The target is a TIGR02436 family protein from bacteria, and the sequence used here may be just one domain of it.

Target sequence: MSRKDFLLKCTISLKECNETLYWLDLLLKTNYITNSQYEILMKECSELRKLLISITKTTKESLNKI

The site is almost entirely helical and draws on both the early and the late part of the chain. It offers hydrophobic side chains alongside acidic, basic and small polar ones. The binder is a nanobody of 123 residues, numbered sequentially along its chain rather than by an antibody scheme.

Starting nanobody: QVQLQESGGGLVQAGGSLRLSCTASGRLSSTYVMGWFRQAPGKDREFVAAISSSGEFIDNAGSVKGRFTISRDNAKNTVYLQMNSLKPEDTAVYYCAALDLGRSVSVLYRLYWGQGTQVTVSS

The predicted pose of the binder on its target:
């Protein structure tokens, strides 16, 4: 796996995570999920977003040094 | 379909050290990120550190920089968190997490969590 390919996969995953946050809000507002389900999924997705931001930043910085 | 097993938590005096381990079993692709989060009582879970499957890309939260080191075993789906110069503020349940980047399904189906391991730092 190349470094550029890893960065691409991280970036795509981050975009999907942001889209998921949007869809969770919509699903709650339209009553497709309960408040309980929303809180669990939103928290997990938010924590995932933090991980992806962190590793994406580090990967970009590493590529700029090389 | 991925299970994460943490170990190495416990009670330690301030200034001491602990090493946490997390082993992934099941089917992770060749491209993934593993990391650690922690949750102190009454607080939200916070990011601690992450490492890529290759070991090349590492990041740490600012609150633990210089004290905690994340690493991985070259041959196994195992990561370690070496925690040095521990403070009472580091008391928390530490959760291992894994994100599989090689699958083409929704991101929530690619995120896995361990059950957590308690770290208690006494003054």
């Amino acid at each position: 796996m190349s470094r550029k390919d890893f960065l691409l996969k991280c970036t795509i995953s981050l975009k999907e995570c942001n889209e998921t946050l949007y869809w969770l809000d919509l699903l709650l507002k339209t009553n497709y999920i309960t408040n309980s389900q929303y809180e669990i999924l939103m928290k997990e997705c938010s924590e995932l977003r933090k991980l992806l931001i962190s590793i994406t930043k580090t990967t970009k910085e590493s590529l700029n040094k090389i | 379909q991925v299970q994460l097993q943490e170990s190495g938590g416990g009670l330690v005096q301030a200034g001491g050290s602990l090493r946490l381990s997390c082993t992934a079993s099941g089917r992770l692709s060749s491209t993934y990120v593993m990391g650690w989060f922690r949750q102190a009582p009454g607080k939200d879970r916070e990011f601690v550190a992450a490492i890529s499957s290759s070991g090349e890309f590492i990041d740490n939260a600012g609150s633990v920089k210089g004290r905690f080191t994340i690493s991985r075993d070259n041959a196994k789906n195992t990561v370690y968190l070496q925690m040095n110069s521990l403070k009472p503020e580091d008391t928390a349940v530490y959760y291992c997490a894994a994100l599989d980047l090689g699958r083409s399904v929704s991101v929530l189906y690619r995120l896995y969590w361990g059950q957590g391991t308690q770290v208690t730092v006494s003054s």

Every structure and every effect on binding described here is computed, not measured. Each step makes one mutation in the working design, meaning the best design so far, and compares the two. At the outset, the nanobody cannot be placed on the target with confidence.

## Step 1: L101R

It seems that L101R, when placed in the starting design, is unfavorable to predicted binding. The mutation trades a hydrophobic leucine in CDR3 for a long, positively charged arginine. Neither version has a reliable docked position, so contacts cannot explain the decline. We keep leucine.

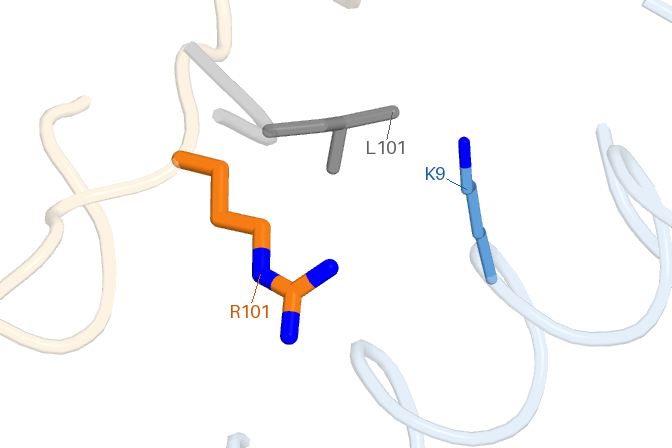
L101R near target K9, with the old binder laid onto the new pose; in the close-ups, the old side chain is gray, the new one orange and target residues blue. Each close-up shows one of several predicted models, with close polar atoms joined by dashes; the discussion ignores those that don't recur across predictions.

## Step 2: L108P

Binding-wise, the L108P variant is predicted to be impaired. Proline restricts the backbone and removes an amide hydrogen, which could disfavor a useful shape of CDR3. That is only a guess, since the complex is uncertain both before and after. The starting design remains our working design.

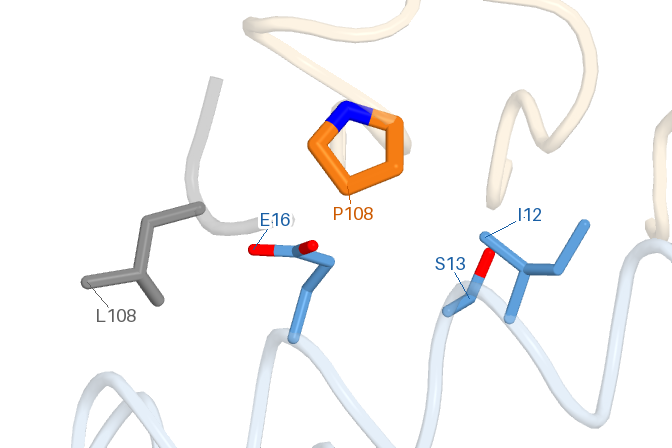
L108P with target I12, S13 and E16, the old binder laid onto the new pose.

## Step 3: L101V

The way I read the prediction, L101V is a non-event for binding. Valine keeps this CDR3 position hydrophobic while shortening it. With both designs still lacking a convincing fit, the tie says little about what the position tolerates in a formed interface. Leucine stays.

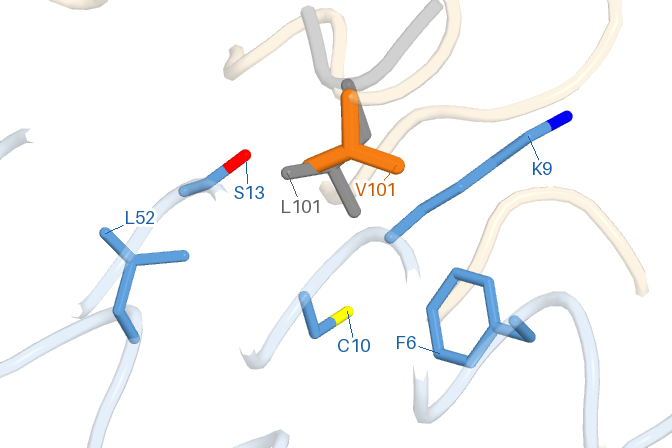
L101V with target F6, K9, C10, S13 and L52.

## Step 4: F57D

It seems that F57D, when placed in the working design, is strongly favorable to predicted binding. With phenylalanine at this CDR2 position there is no trustworthy complex to inspect. With aspartate a defined interface appears: binder D57 forms a salt bridge with target R3, hydrogen-bonds to target T59, and rests against target F6, I55 and T59.

The likely explanation is that a carboxylate complements both the arginine's charge and the threonine's hydroxyl, where a phenyl ring can form neither a salt bridge nor a conventional hydrogen bond. Such directional interactions may help settle the nanobody into one orientation. We carry F57D forward.

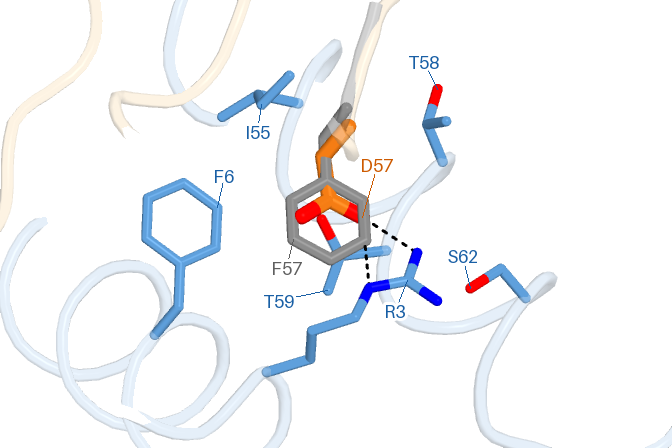
F57D with target R3, F6, I55, T58, T59 and S62.

## Step 5: L101R

Binding-wise, the L101R variant of the new working design is severely impaired in the prediction. This time we can see what leucine does: it lies against target F6 and K9. With arginine, the model no longer settles on a binding mode. Presumably leucine suits the aromatic ring and the hydrocarbon stem of the lysine, whereas arginine brings a positive charge close to another one. The mutation is dropped.

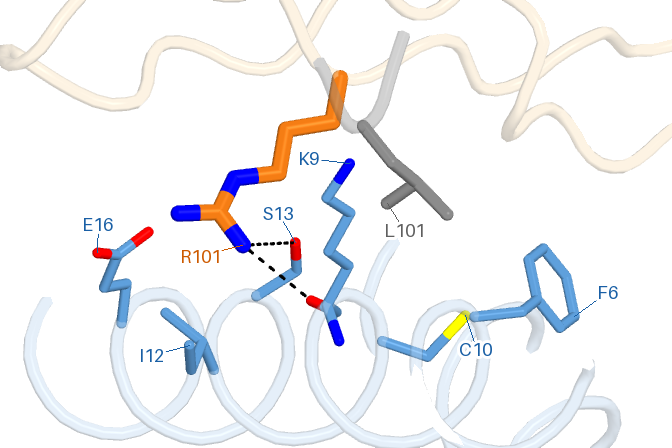
L101R with target F6, K9, C10, I12, S13 and E16.

## Step 6: I58T

The way I see it, I58T is a predicted gain for binding. In CDR2, binder I58 makes a backbone hydrogen bond to target T58. The threonine that replaces it only grazes target I55 and T58. Nearby, binder A50 comes into contact with target I55 while binder D57 lets go of it.

These contacts do not clearly account for the gain. A smaller, more polar side chain may let CDR2 sit a little differently, with the benefit arising among its neighbors. The working design is now F57D+I58T.

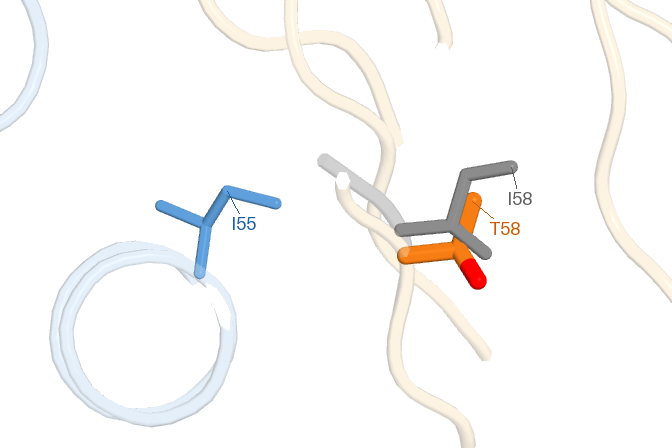
I58T beside target I55.

## Step 7: V107L

It seems that V107L, when placed in the working design, is inconsequential for predicted binding. The CDR3 valine touches target E16 and L48, and the longer leucine keeps both while reaching C17. Elsewhere, binder T31 loses target M1, binder L108 loses target C45, and binder R110 loses its hydrogen bond to target S13. The extra reach may be offset by those losses, a reminder to look beyond the mutated residue. We retain valine.

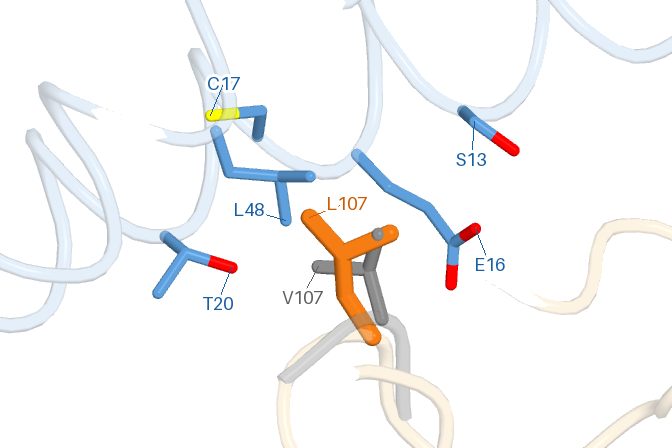
V107L with target S13, E16, C17, T20 and L48.

## Step 8: L101R

Binding-wise, the L101R variant of F57D+I58T is predicted to be badly impaired. Leucine here nestles against target F6, K9 and C10, while arginine finds no lasting partner on the target. Binder Y109 picks up target S13, but binder T31 separates from target F6, and binder V107 from target E16 and L48.

Arginine has now fared worse in each background tried, which suggests that this largely nonpolar patch has no good place for its charge. L101 is kept.

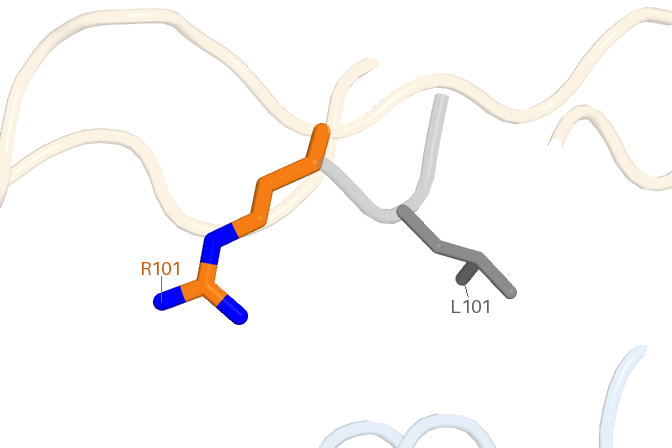
L101R, the old binder laid onto the new pose, with no target residue close enough to be drawn.

## Step 9: I51F

The way I read the model, I51F is a large loss for binding. Both side chains at this CDR2 position merely brush target I55, so direct contact does not explain it. Around them, binder S54 gains target F6, but binder E56 loses its packing with target R3, D57 with target T59, and L101 with target K9.

This position usually points into a nanobody's own core. A bulky ring there could plausibly displace the loop that presents the acidic residues. Isoleucine stays.

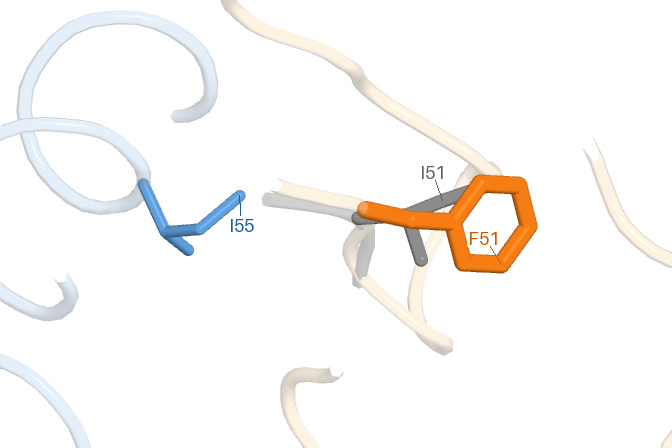
I51F beside target I55.

## Step 10: G35D

It seems that G35D, when placed in the working design, is highly unfavorable to predicted binding. The glycine, at the end of CDR1, is only just in touch with target L51, and with aspartate the complex becomes uncertain. Glycine probably leaves room for that leucine to approach. Aspartate would crowd the space and put a charge against a hydrophobic group, so little contact need not mean freedom to mutate. We keep glycine.

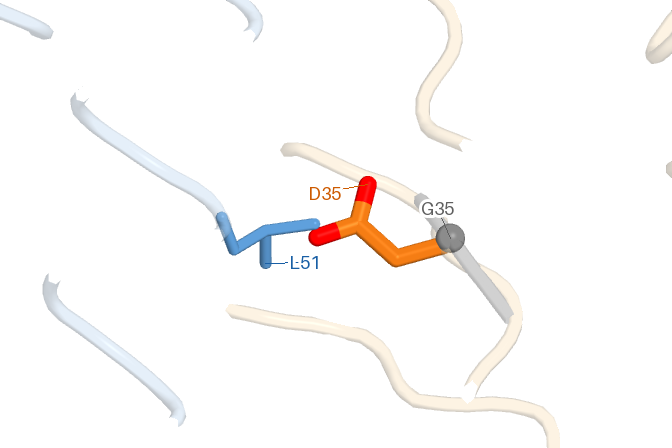
G35D near target L51, the variant laid onto the earlier design's pose.

## Step 11: D59R

Binding-wise, the D59R variant is computed to be greatly impaired. Binder D59, in CDR2, hydrogen-bonds to target S54 and sits against target S54 and T58. The arginine variant has no dependable placement. A short acceptor seems well matched to these hydroxyl-bearing residues, while arginine is much longer and brings positive charge toward a helix that also carries target K57. Aspartate is retained.

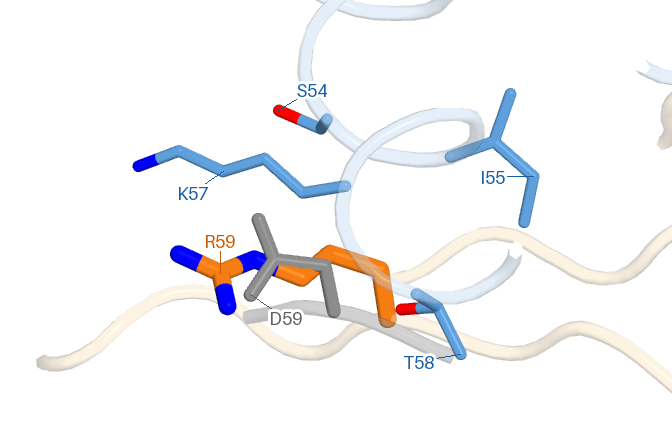
D59R with target S54, I55, K57 and T58.

## Step 12: L108Y

The way I see it, L108Y is a predicted loss for binding. The CDR3 leucine leans on target E44 and C45, but tyrosine holds no consistent contact with the target. Binder L101 gains target L52 and binder Y109 gains target L48, while binder R45 loses packing with target E47, A50 with target I55, and L101 with target F6.

With proline also worse earlier, the position may favor a flexible aliphatic side chain over a ring. The working design is unchanged.

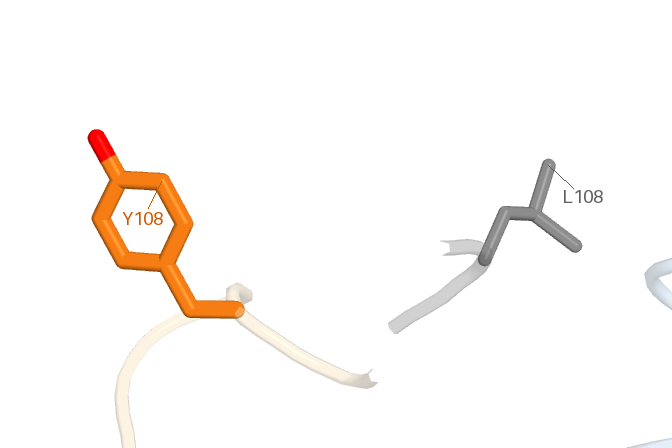
L108Y, the old binder laid onto the new pose, with no target residue near enough to be drawn.

## Step 13: S52G

It seems that S52G, when placed in the working design, is unfavorable to predicted binding. The CDR2 serine fits against target F6 and I55, which glycine hardly reaches. Binder R45 gains a salt bridge with target E44, binder W113 meets that same residue, and binder S53 meets target F6. However, binder T31 loses target K9, A50 loses target I55, and D59 loses target T58.

Even a small side chain can fill useful space, and removing it may also loosen the loop. We keep serine.

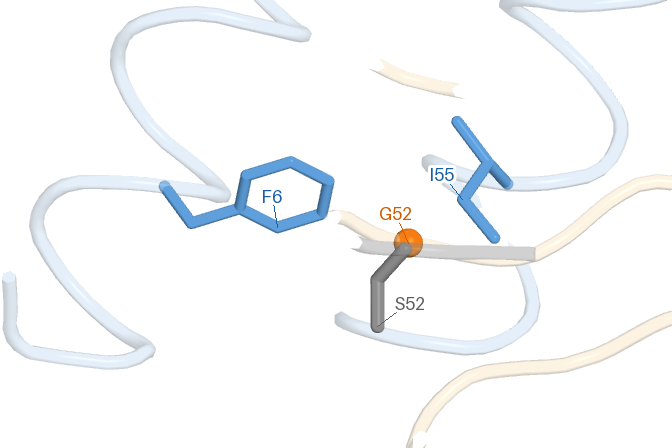
S52G with target F6 and I55.

## Step 14: L111F

Binding-wise, the L111F variant is predicted to be improved. Leucine at this CDR3 position contacts target E44 and L48, and phenylalanine keeps the same partners. Binder T31, meanwhile, loses touch with target F6 and K9.

No new partner explains the improvement. My inference is that the broader ring covers the target's leucine and the hydrocarbon part of its glutamate more fully. The working design becomes F57D+I58T+L111F.

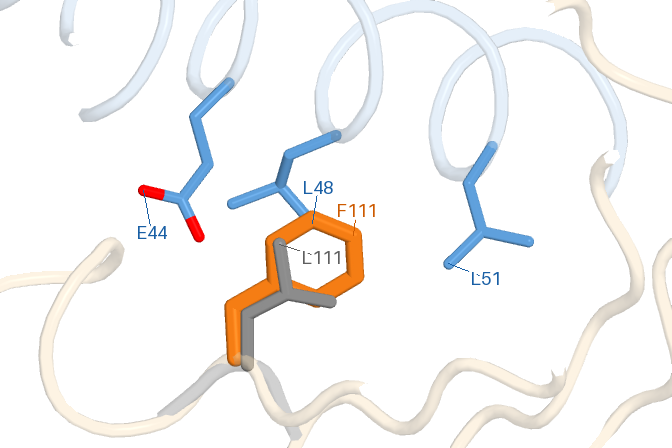
L111F with target E44, L48 and L51.

## Step 15: D57W

The way I read the prediction, D57W is a major loss for binding. Binder D57 at this point touches target R3 and T59, with a salt bridge to R3 and a hydrogen bond to target S62. Tryptophan instead hydrogen-bonds to the backbone of target M1 and lies against target S2, R3 and F6.

The whole nanobody shifts. Binder F37 moves from target E47 to I55, binder R45 and F47 gain target L51 and T58 respectively, and binder V33 loses target L51 and I55. As with the original phenylalanine, an aromatic side chain apparently cannot replace the charge pairing. Aspartate stays.

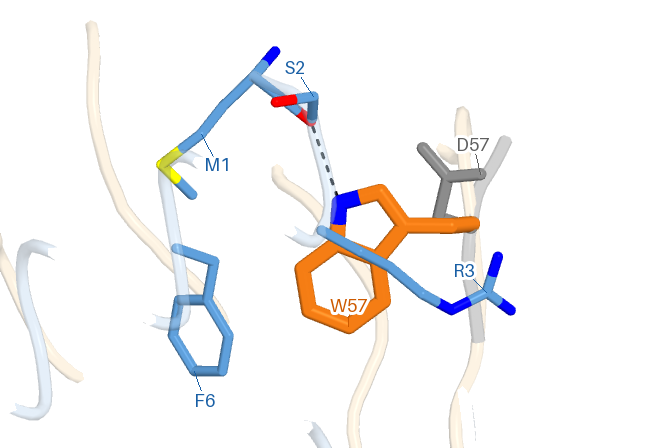
D57W with target M1, S2, R3 and F6, the old binder laid onto the new pose.

## Step 16: S106K

It seems that S106K, when placed in the working design, is inconsequential for predicted binding. Serine and lysine at this CDR3 position both only skim target E16. Opposite charges might suggest a salt bridge, but none forms in the model, perhaps because the flexible lysine remains in solvent. We leave serine in place.

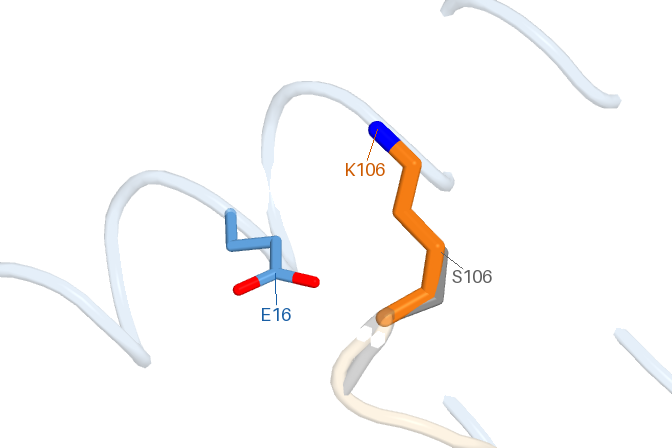
S106K near target E16.

## Step 17: D57E

Binding-wise, the D57E variant is essentially unchanged in the prediction. Glutamate preserves the salt bridge to target R3, the hydrogen bond to target S62 and the contact with target T59, and fits more closely against S62. Binder T31 regains target F6, while binder E56 loses packing with target R3.

Set beside phenylalanine and tryptophan, this suggests that the carboxylate matters more than its exact reach. With no clear gain, we keep aspartate.

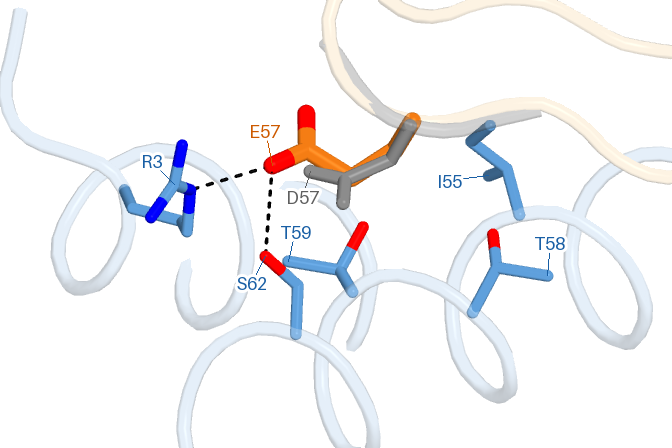
D57E with target R3, I55, T58, T59 and S62.

## Step 18: L101A

The way I see it, L101A is a heavy loss for predicted binding. Leucine spans target F6, K9 and C10, and trimming it to alanine leaves no credible docked arrangement. Alanine adds no charge, so the position seems to need hydrophobic bulk as well as neutrality. Valine's earlier tie came before there was a defined interface and does not show that it would serve here. Leucine is retained.

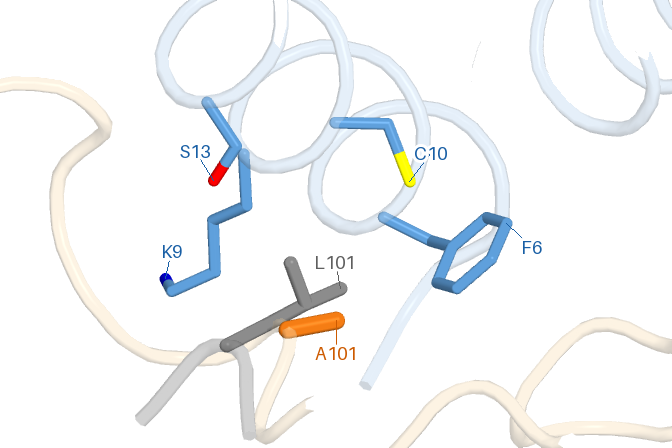
L101A with target F6, K9, C10 and S13, the variant laid onto the earlier design's pose.

## The resulting design

The best design overall is F57D+I58T+L111F. It is predicted to bind far better than the start, and its modelled interface is confident.

Final nanobody: QVQLQESGGGLVQAGGSLRLSCTASGRLSSTYVMGWFRQAPGKDREFVAAISSSGEDTDNAGSVKGRFTISRDNAKNTVYLQMNSLKPEDTAVYYCAALDLGRSVSVLYRFYWGQGTQVTVSS

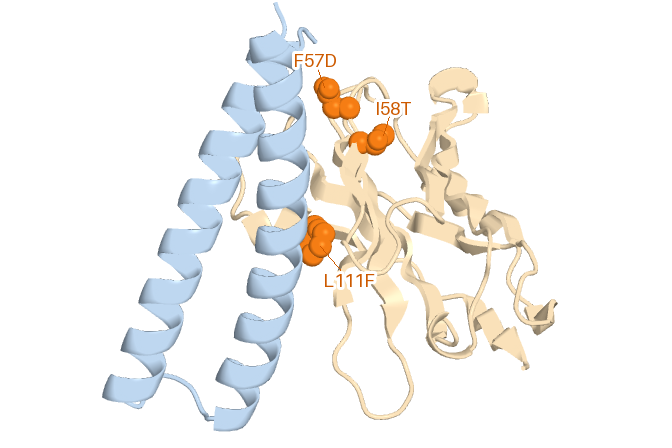
The whole final complex, with the target pale blue, the binder pale orange and the side chains that differ from the start as orange spheres.

## What this target wants

Above all, the predictions favor an acidic side chain at binder position 57, either aspartate or glutamate, facing target R3 and S62. Binder E56 also pairs with R3. The rest of CDR2 does best with D59 against target S54 and T58, serine at 52 against target F6 and I55, isoleucine at 51 and threonine at 58.

In CDR3, they favor leucine at 101 for target F6, K9 and C10, leucine at 108 for target E44 and C45, and phenylalanine at 111 for target E44 and L48. Valine or leucine serves at 107, and serine or lysine at 106.

Other contacts appear in the final model but were not tested by mutation. Binder V33, F37, F47 and L99 together cover target F6, L48, L51, L52 and I55. Binder D44, R45 and R110 form salt bridges with target K43, E47 and E16, respectively.

The predictions disfavor aromatic rings at binder positions 51 and 57, tyrosine or proline at 108, arginine at 59 or 101, and aspartate in place of G35. They also discourage trimming L101 to alanine or S52 to glycine. Overall, they favor closely fitted nonpolar contacts along the helices, with charges placed where they meet a complementary partner.